The target is the selenium metabolism protein YedF from Eubacteriales, possibly a single domain of it.

Target sequence: MKEEKLKEVAIIESDNLVISITDDVLGGGDMELGKTLMKSYIYALTEVDPKPNTIIFINKGVFLATENSPVLESLKTLEDQGVEILSCGTCLNFYELKEKLMAGTVSNMYTIVEKLNKARNSIKI

Starting nanobody, numbered sequentially along the chain: QVQLVESGGGLVQAGGSLRLSCAASRSYKGVAAMGWYRQAPGKQRELVADIFVVGKIRYADSVKGRFTIARDNAKNTAYLQMNSLKPEDTAVYYCNAESDLQRNGELWGQGTQVTVSS

In silico complex, binder last:
């Protein structure tokens, strides 16, 4: 019984999905469409199962987790659903956004690389 | 464990100068930022200056033009040159460092007292 619960937890965590988001626009095409698609993508994550274990914002992606972002409500919903949200601290500092972070926590490249390397599946957006 | 080693504090007359140093002990690689914060009695800790590995430097408005921060990346050492010191600069100065290359990469020094007499 105890061993079966540990295997059940391990199977769930073995799917360990990590999503990294490196821009505040989805795709390299039209910028207005890309902004709309990013908003839709983050919202859809709140509706679709299974959830990622971790979402990581890097570079311009960090804007999505800060003040005035159109996706803050969805990100807070994802946190409530148990999704870990991390933003690159160096990136936040560069853009002068560290004190403006409204969802998730500050992280660093060591932790980001560790999360990505340990993921069973990772998606870069 | 990596530690920050601070030096250079002390007592100085108004108008004088001090140079603070802050070095990370061995193997603290990938230092993304180093700098100083200060705390005067009864006040909150405030940023004085910091310098990022990408060359960005920040200064508190109260010290711009009087303090200069520099960094020696090879030694993982930051220096704060404090010129034209005023009594209001009296505080405990805390070194801070951030690393992108280790878990729990934020470090704080124990602080050094700077006292500026009139």
């Amino acid at each position: 019984m105890k061993e079966e619960k540990l295997k059940e937890v391990a199977i769930i965590e073995s799917d360990n999905l990590v999503i990294s988001i490196t821009d505040d626009v989805l795709g390299g095409g039209d910028m207005e469409l890309g902004k709309t698609l990013m908003k839709s993508y983050i919202y859809a994550l709140t509706e679709v199962d299974p959830k990622p274990n971790t979402i990581i914002f890097i570079n311009k992606g960090v804007f999505l987790a800060t003040e005035n972002s159109p996706v803050l409500e969805s990100l807070k919903t994802l946190e409530d659903q148990g999704v870990e949200i991390l933003s690159c601290g160096t990136c936040l500092n560069f853009y002068e956004l560290k004190e403006k972070l409204m969802a998730g926590t500050v992280s660093n490249m060591y932790t980001i690389v560790e999360k990505l390397n340990k993921a069973r599946n990772s998606i870069k957006i | 464990q990596v530690q920050l080693v601070e030096s250079g504090g002390g007592l100085v007359q108004a108008g004088g100068s001090l140079r603070l140093s802050c070095a990370a002990s061995r193997s603290y690689k990938g230092v993304a930022a180093m700098g100083w914060y200060r705390q005067a009695p009864g006040k909150q800790r405030e940023l004085v200056a910091d310098i990022f590995v990408v060359g960005k430097i920040r200064y508190a408005d109260s010290v711009k033009g009087r303090f200069t921060i520099a960094r020696d990346n090879a030694k993982n050492t930051a220096y704060l040159q404090m010129n034209s010191l005023k009594p209001e600069d009296t505080a405990v100065y805390y070194c801070n460092a951030e690393s992108d290359l280790q878990r729990n990469g934020e470090l704080w020094g124990q602080g050094t007292q700077v006292t500026v007499s009139s």

All structures and outcomes described here are computed predictions of the binding interface, not measurements.

The first design makes two replacements in the nanobody's CDR3, Asp100Leu/Leu101Val. Asp100 hydrogen-bonds to target Thr90 and the backbones of Met109 and Tyr110, while Leu101 only grazes Tyr110. Predicted affinity worsens, and the starting sequence remains the incumbent. No reliable pose emerges, but leucine cannot form side-chain hydrogen bonds, which may explain the loss.

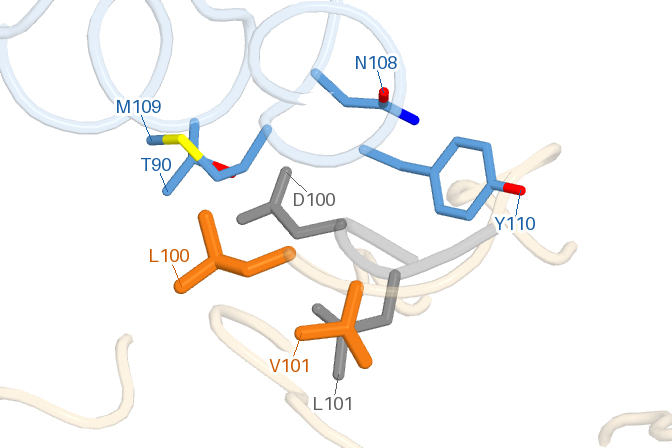
Asp100Leu/Leu101Val near target Thr90, Asn108, Met109 and Tyr110, with old side chains gray, new ones orange and target residues blue. Each close-up shows one of several predicted models, with close polar atoms joined by dashes; some don't hold up in repeat predictions, and the text doesn't count them.

Lys56Tyr/Glu98Asp alters two charged residues. Lys56 in CDR2 bonds to the backbone of target Phe94 and pairs with Glu96, while Glu98 in CDR3 pairs with target Lys98. Modelled in complex, the variant seems a weaker binder. Its pose is uncertain, though removing one charge and shortening the reach of another could disturb both salt bridges.

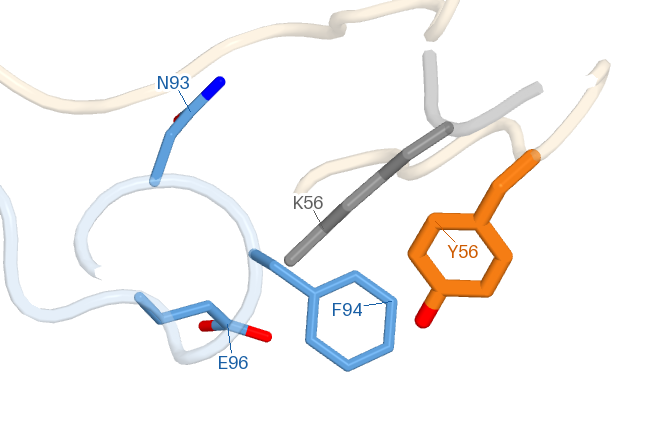
Lys56Tyr beside target Asn93, Phe94 and Glu96.

Val53Ser/Asp100Glu changes a CDR2 residue with no steady contact and lengthens the acid that bonds to target Thr90 and Met109. Affinity is predicted to stay about the same, so the incumbent stands. Ser53 also makes no steady contact, while Glu100 keeps the hydrogen bonds and reaches target Asn108. The site apparently accepts either acid.

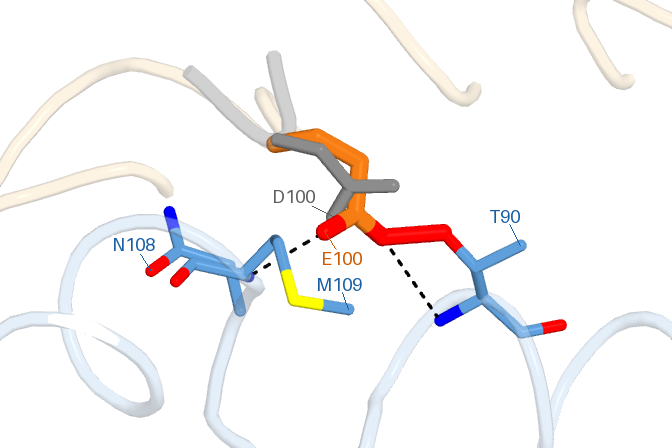
Asp100Glu beside target Thr90, Asn108 and Met109.

In Ala33Val/Gln102Glu, the original CDR1 alanine has no steady contact, and the CDR3 glutamine bonds through its backbone to target Asn108. The design ranks higher for predicted binding and becomes the incumbent. Val33 brushes target Asn93, and Glu102 keeps the backbone bond. Nanobody Arg58 gains a bond to the Asn93 backbone and Leu101 packs against target Met109 and Tyr110, although Lys56 and Asp100 lose some contacts. The benefit may be indirect and cannot be assigned to either replacement.

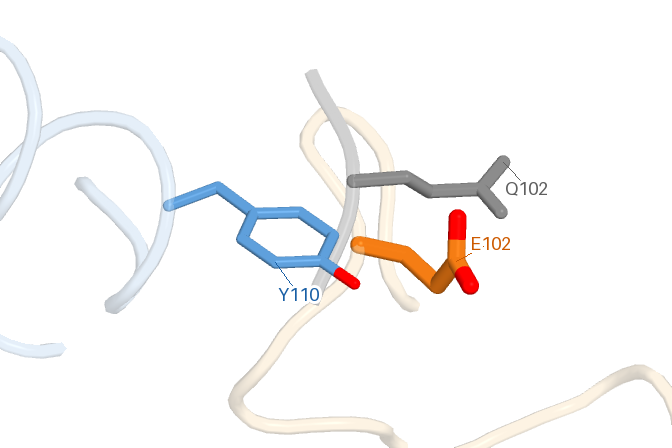
Gln102Glu beside target Tyr110.

Val33Lys/Arg103Tyr replaces that valine near target Asn93 and a CDR3 arginine that bonds to target Asn108 and Thr111 and pairs with Glu114. The prediction suggests much poorer binding, with no dependable pose. Tyrosine cannot preserve the salt bridge, and lysine may be too long and polar for position 33.

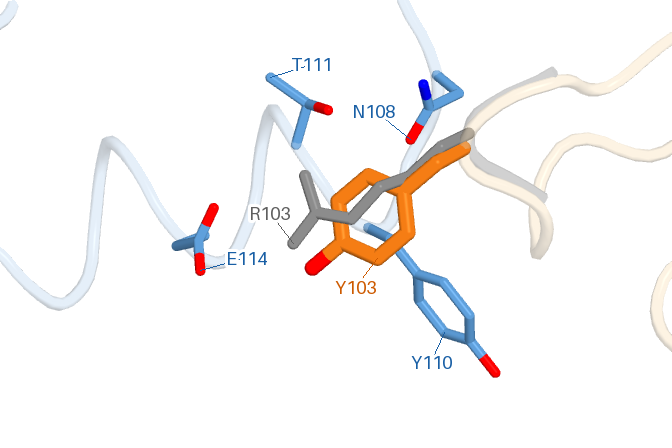
Arg103Tyr beside target Asn108, Tyr110, Thr111 and Glu114.

Next comes Ala32Gly/Arg58Tyr/Leu101Ser. Ala32 in CDR1 rests on target Thr90, Arg58 in CDR2 bonds to Asn93 and lies against Glu96, and Leu101 covers Met109 and Tyr110. This is probably a worse binder, by prediction. Gly32 and Tyr58 have no steady contacts, and Ser101 only skims the target. New hydrogen bonds from nanobody Ser99 and Asp100 apparently fail to offset losses in all three loops.

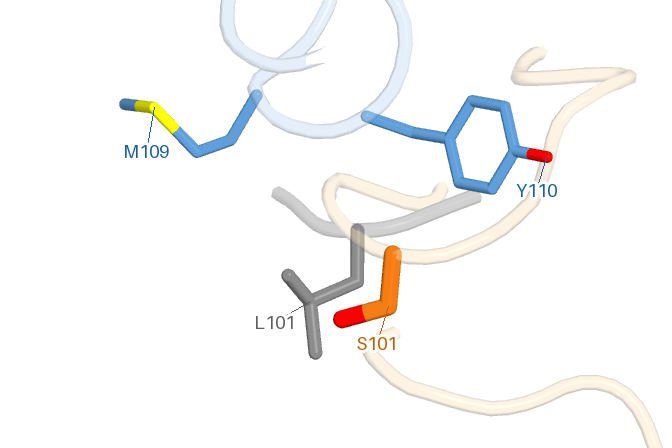
Leu101Ser beside target Met109 and Tyr110.

Arg58Asn/Glu98Leu replaces the same arginine, with its contacts to target Asn93 and Glu96, and the glutamate that bonds to target Asn93 and pairs with Lys98. Predicted affinity is roughly maintained, and the incumbent is unchanged. Asn58 retains the bond to the Asn93 backbone and the contact with Glu96, while Leu98 packs against target Gly89 and Asn93. New packing may balance the lost polar contacts.

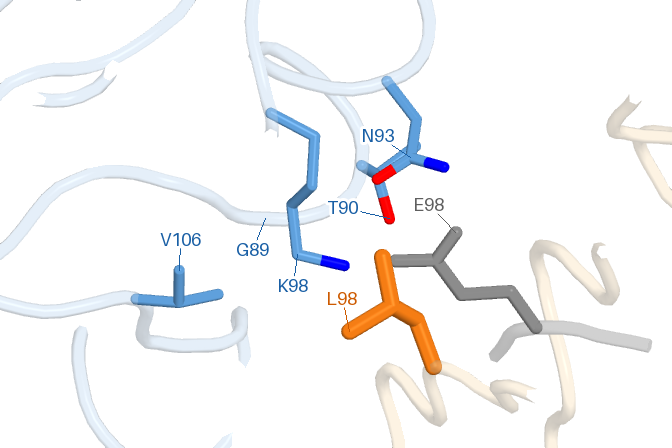
Glu98Leu among target Gly89, Thr90, Asn93, Lys98 and Val106.

Val54Phe/Arg58His/Asp100Glu spans CDR2 and CDR3. Val54 only brushes target Phe94, Arg58 engages Asn93 and Glu96, and Asp100 now holds Met109 backbone to backbone. The modelled complex indicates stronger binding, and this design becomes the incumbent. Phe54 and His58 both pack against Phe94, with His58 also bonding to its backbone. Glu100 bonds to target Thr90 and the backbones of Met109 and Tyr110. Surrounding Phe94 with rings plausibly helps, although the three contributions cannot be separated.

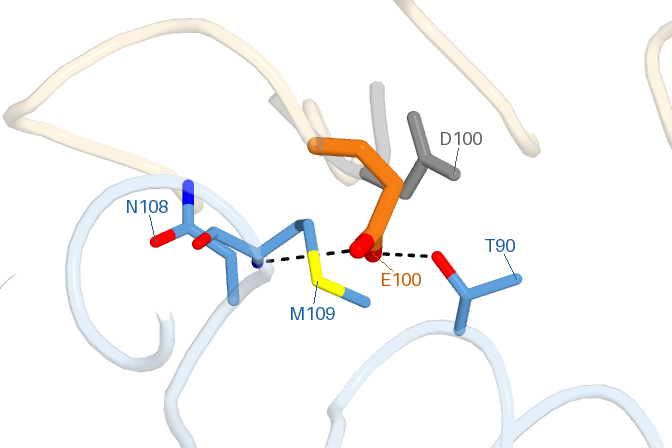
Asp100Glu beside target Thr90, Asn108 and Met109.

Glu98Leu now appears alone, replacing an acid that touches target Gly89 and pairs with Lys98. The model predicts a boost in affinity, and the replacement joins the incumbent. Leu98 keeps the Gly89 contact without the salt bridge, while nanobody Val33 gains packing on target Thr90 and Asp50 bonds to Asn93. A nonpolar side chain probably costs less to bury here than a carboxylate, and nanobody Glu106 still offers target Lys98 a partner.

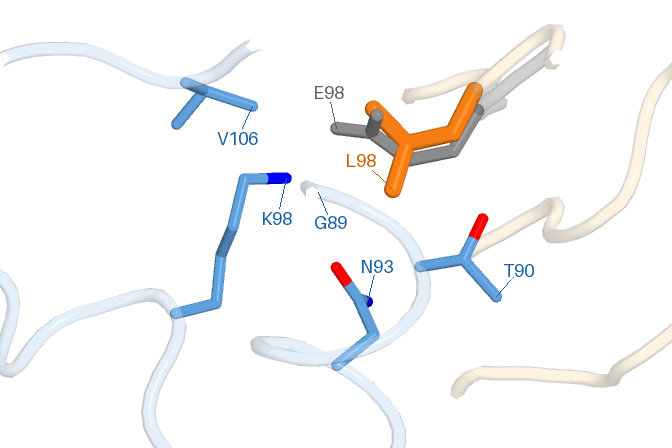
Glu98Leu among target Gly89, Thr90, Asn93, Lys98 and Val106.

Val33Gln replaces a valine that now packs against target Thr90 and Asn93. The variant ranks far below the incumbent for predicted binding. Gln33 bonds to Asn93 but gives up the packing, and nanobody Tyr37, in the framework, loses its contacts with target Asn93, Lys98 and Glu99. The longer polar side chain seems to unsettle its neighbours, consistent with the earlier lysine design.

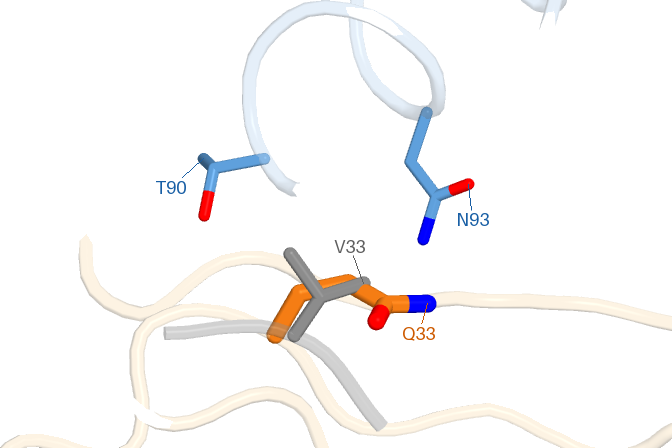
Val33Gln beside target Thr90 and Asn93.

Phe52Met/Phe54Gly changes two CDR2 rings. Phe52 spans target Thr90, Asn93 and Phe94, and Phe54 also lies against Phe94. The calculation points to poorer binding. Met52 reaches only Phe94 and Gly54 makes no steady contact, so the likely cost is reduced coverage of the target helix.

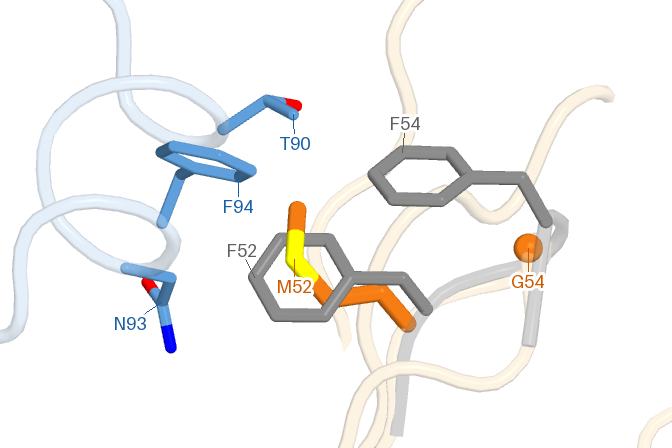
Phe52Met/Phe54Gly beside target Thr90, Asn93 and Phe94.

Glu100Tyr replaces the acid that bonds to target Thr90 and the backbones of Met109 and Tyr110. The predicted result is a worse binder. Tyr100 keeps only the backbone-to-backbone bond with Tyr110, and nanobody Ala32 loses Thr90. Together with the leucine design, this suggests that the site favors a carboxylate's hydrogen bonds over bulk.

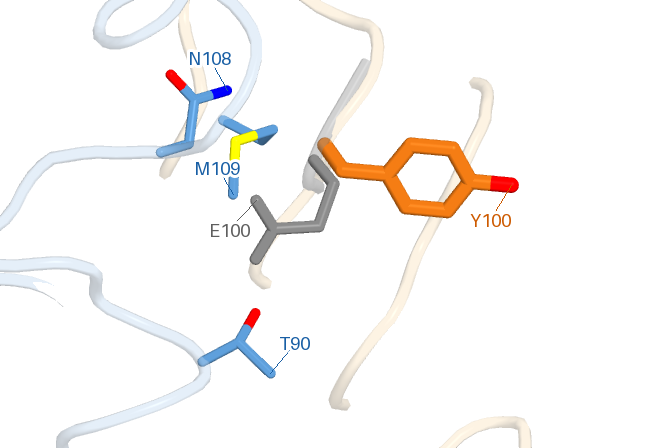
Glu100Tyr beside target Thr90, Asn108 and Met109.

Leu98Tyr/Glu106Val changes the leucine on target Gly89 and the CDR3 glutamate paired with target Lys98. Predicted affinity falls sharply. Tyr98 adds bonds to the backbones of target Gly89 and Ser107, but Val106 makes no steady contact, and nanobody Val33 and Tyr37 both lose contacts. The large ring may displace its neighbours, the missing salt bridge may be costly, or both.

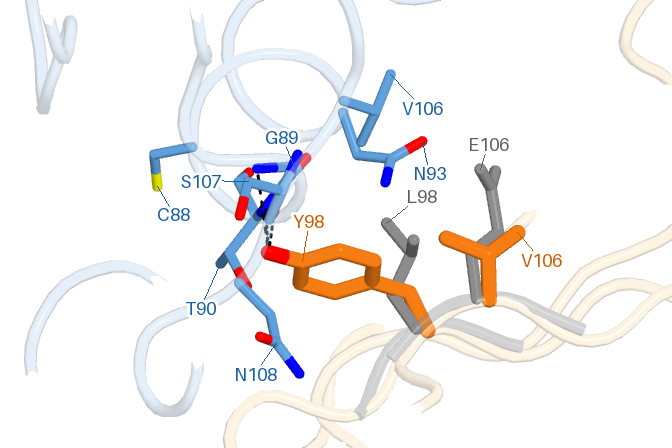
Leu98Tyr/Glu106Val among target Cys88, Gly89, Thr90, Asn93, Val106, Ser107 and Asn108.

In His58Asn/Arg103Leu, the outgoing histidine contacts target Phe94 and Glu96, while the arginine bonds to and packs against Tyr110 and pairs with Glu114. The variant appears to bind more weakly in the model. Asn58 keeps Glu96 but exchanges Phe94 for the Asn93 backbone, and Leu103 retains only its packing on Tyr110. As with tyrosine at position 103, losing the positive charge may contribute.

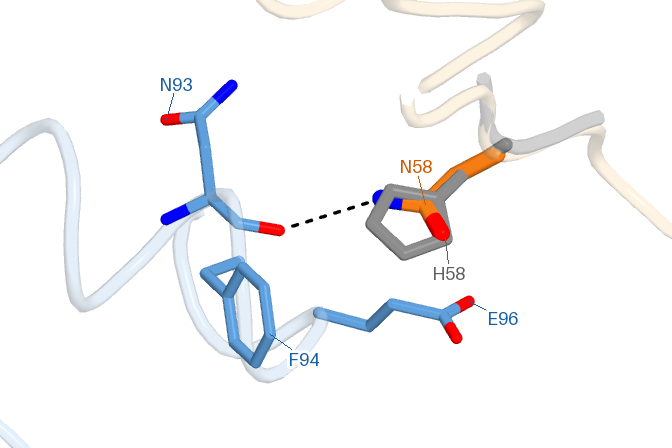
His58Asn beside target Asn93, Phe94 and Glu96.

Leu98Asp/Glu102Asp/Gly105Ser lies entirely in CDR3. Leu98 rests on target Gly89, Glu102 bonds through its backbone to Asn108, and Gly105 grazes Asn108. These replacements probably lower affinity, according to the model. Asp98 bonds to target Asn93 and pairs with Lys98, Asp102 keeps the backbone bond, and Ser105 packs against target Ser107 and Asn108. The added contacts do not explain the decline, but an acid at position 98 again coincides with nanobody Asp50 lacking its bond to Asn93.

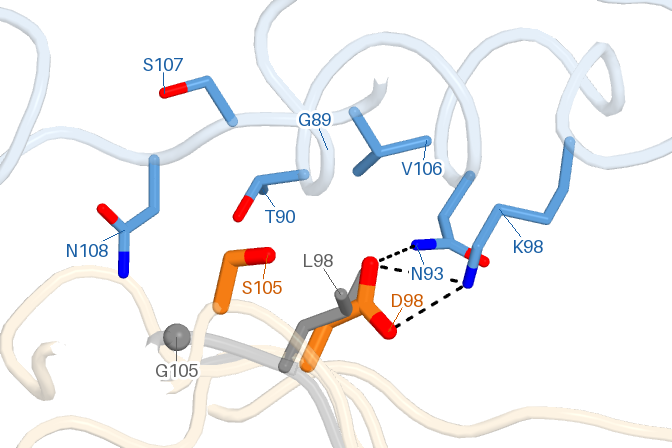
Leu98Asp/Gly105Ser among target Gly89, Thr90, Asn93, Lys98, Val106, Ser107 and Asn108.

Phe52Gly/Phe54Ala/Leu101Ile replaces the rings covering target Thr90, Asn93 and Phe94, along with a leucine that now only skims Asn108 and Tyr110. Predicted binding ranks far below the incumbent's. Gly52 scarcely reaches Asn93, Ala54 has no steady contact, and nanobody Val33 and Tyr37 lose contacts too. Ile101 behaves much like leucine, so the missing aromatic surface is the likelier cause.

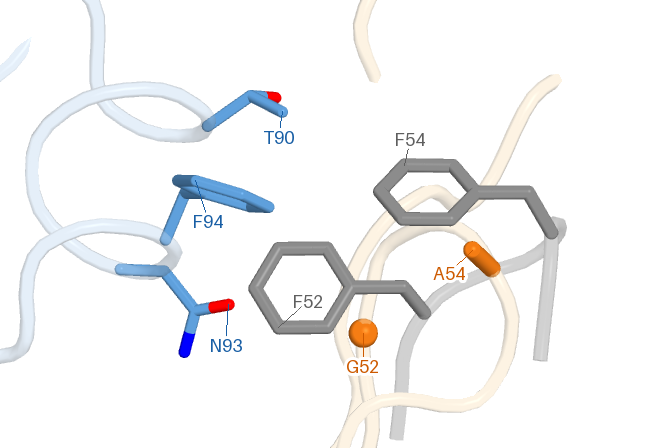
Phe52Gly/Phe54Ala beside target Thr90, Asn93 and Phe94.

The best design overall is therefore Ala33Val/Val54Phe/Arg58His/Glu98Leu/Asp100Glu/Gln102Glu. It is predicted to bind far better than the starting nanobody, and its interface is modelled with confidence.

Final sequence: QVQLVESGGGLVQAGGSLRLSCAASRSYKGVAVMGWYRQAPGKQRELVADIFVFGKIHYADSVKGRFTIARDNAKNTAYLQMNSLKPEDTAVYYCNALSELERNGELWGQGTQVTVSS

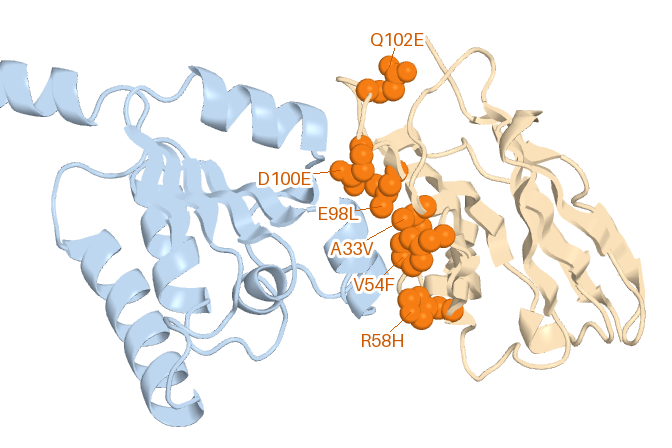
The final complex, with the target pale blue, the nanobody pale orange and side chains that differ from the start as orange spheres.

The predictions favor a binder that packs closely over the target helix bearing Gly89, Thr90, Asn93 and Phe94. That calls for a compact nonpolar residue at nanobody position 33, phenylalanines at 52 and 54, histidine at 58 and leucine at 98, with Tyr37 and Asp50 bonding to target Asn93.

Around this core, the predictions favor polar partners. An acid at nanobody position 100 bonds to target Thr90 and the Met109 backbone, while the backbones at 99 and 102 hold target Asn108. Nanobody Arg103, Glu106 and Arg45 pair with target Glu114, Lys98 and Glu99, respectively.

The changes to avoid are long polar side chains at nanobody position 33, smaller replacements for the CDR2 rings, and leucine or tyrosine at 100. On evidence largely from combined replacements, so are an acid or a large ring at 98 and loss of charge at 103 or 106. An extra hydrogen bond or salt bridge is not expected to help if it disturbs the surrounding packing.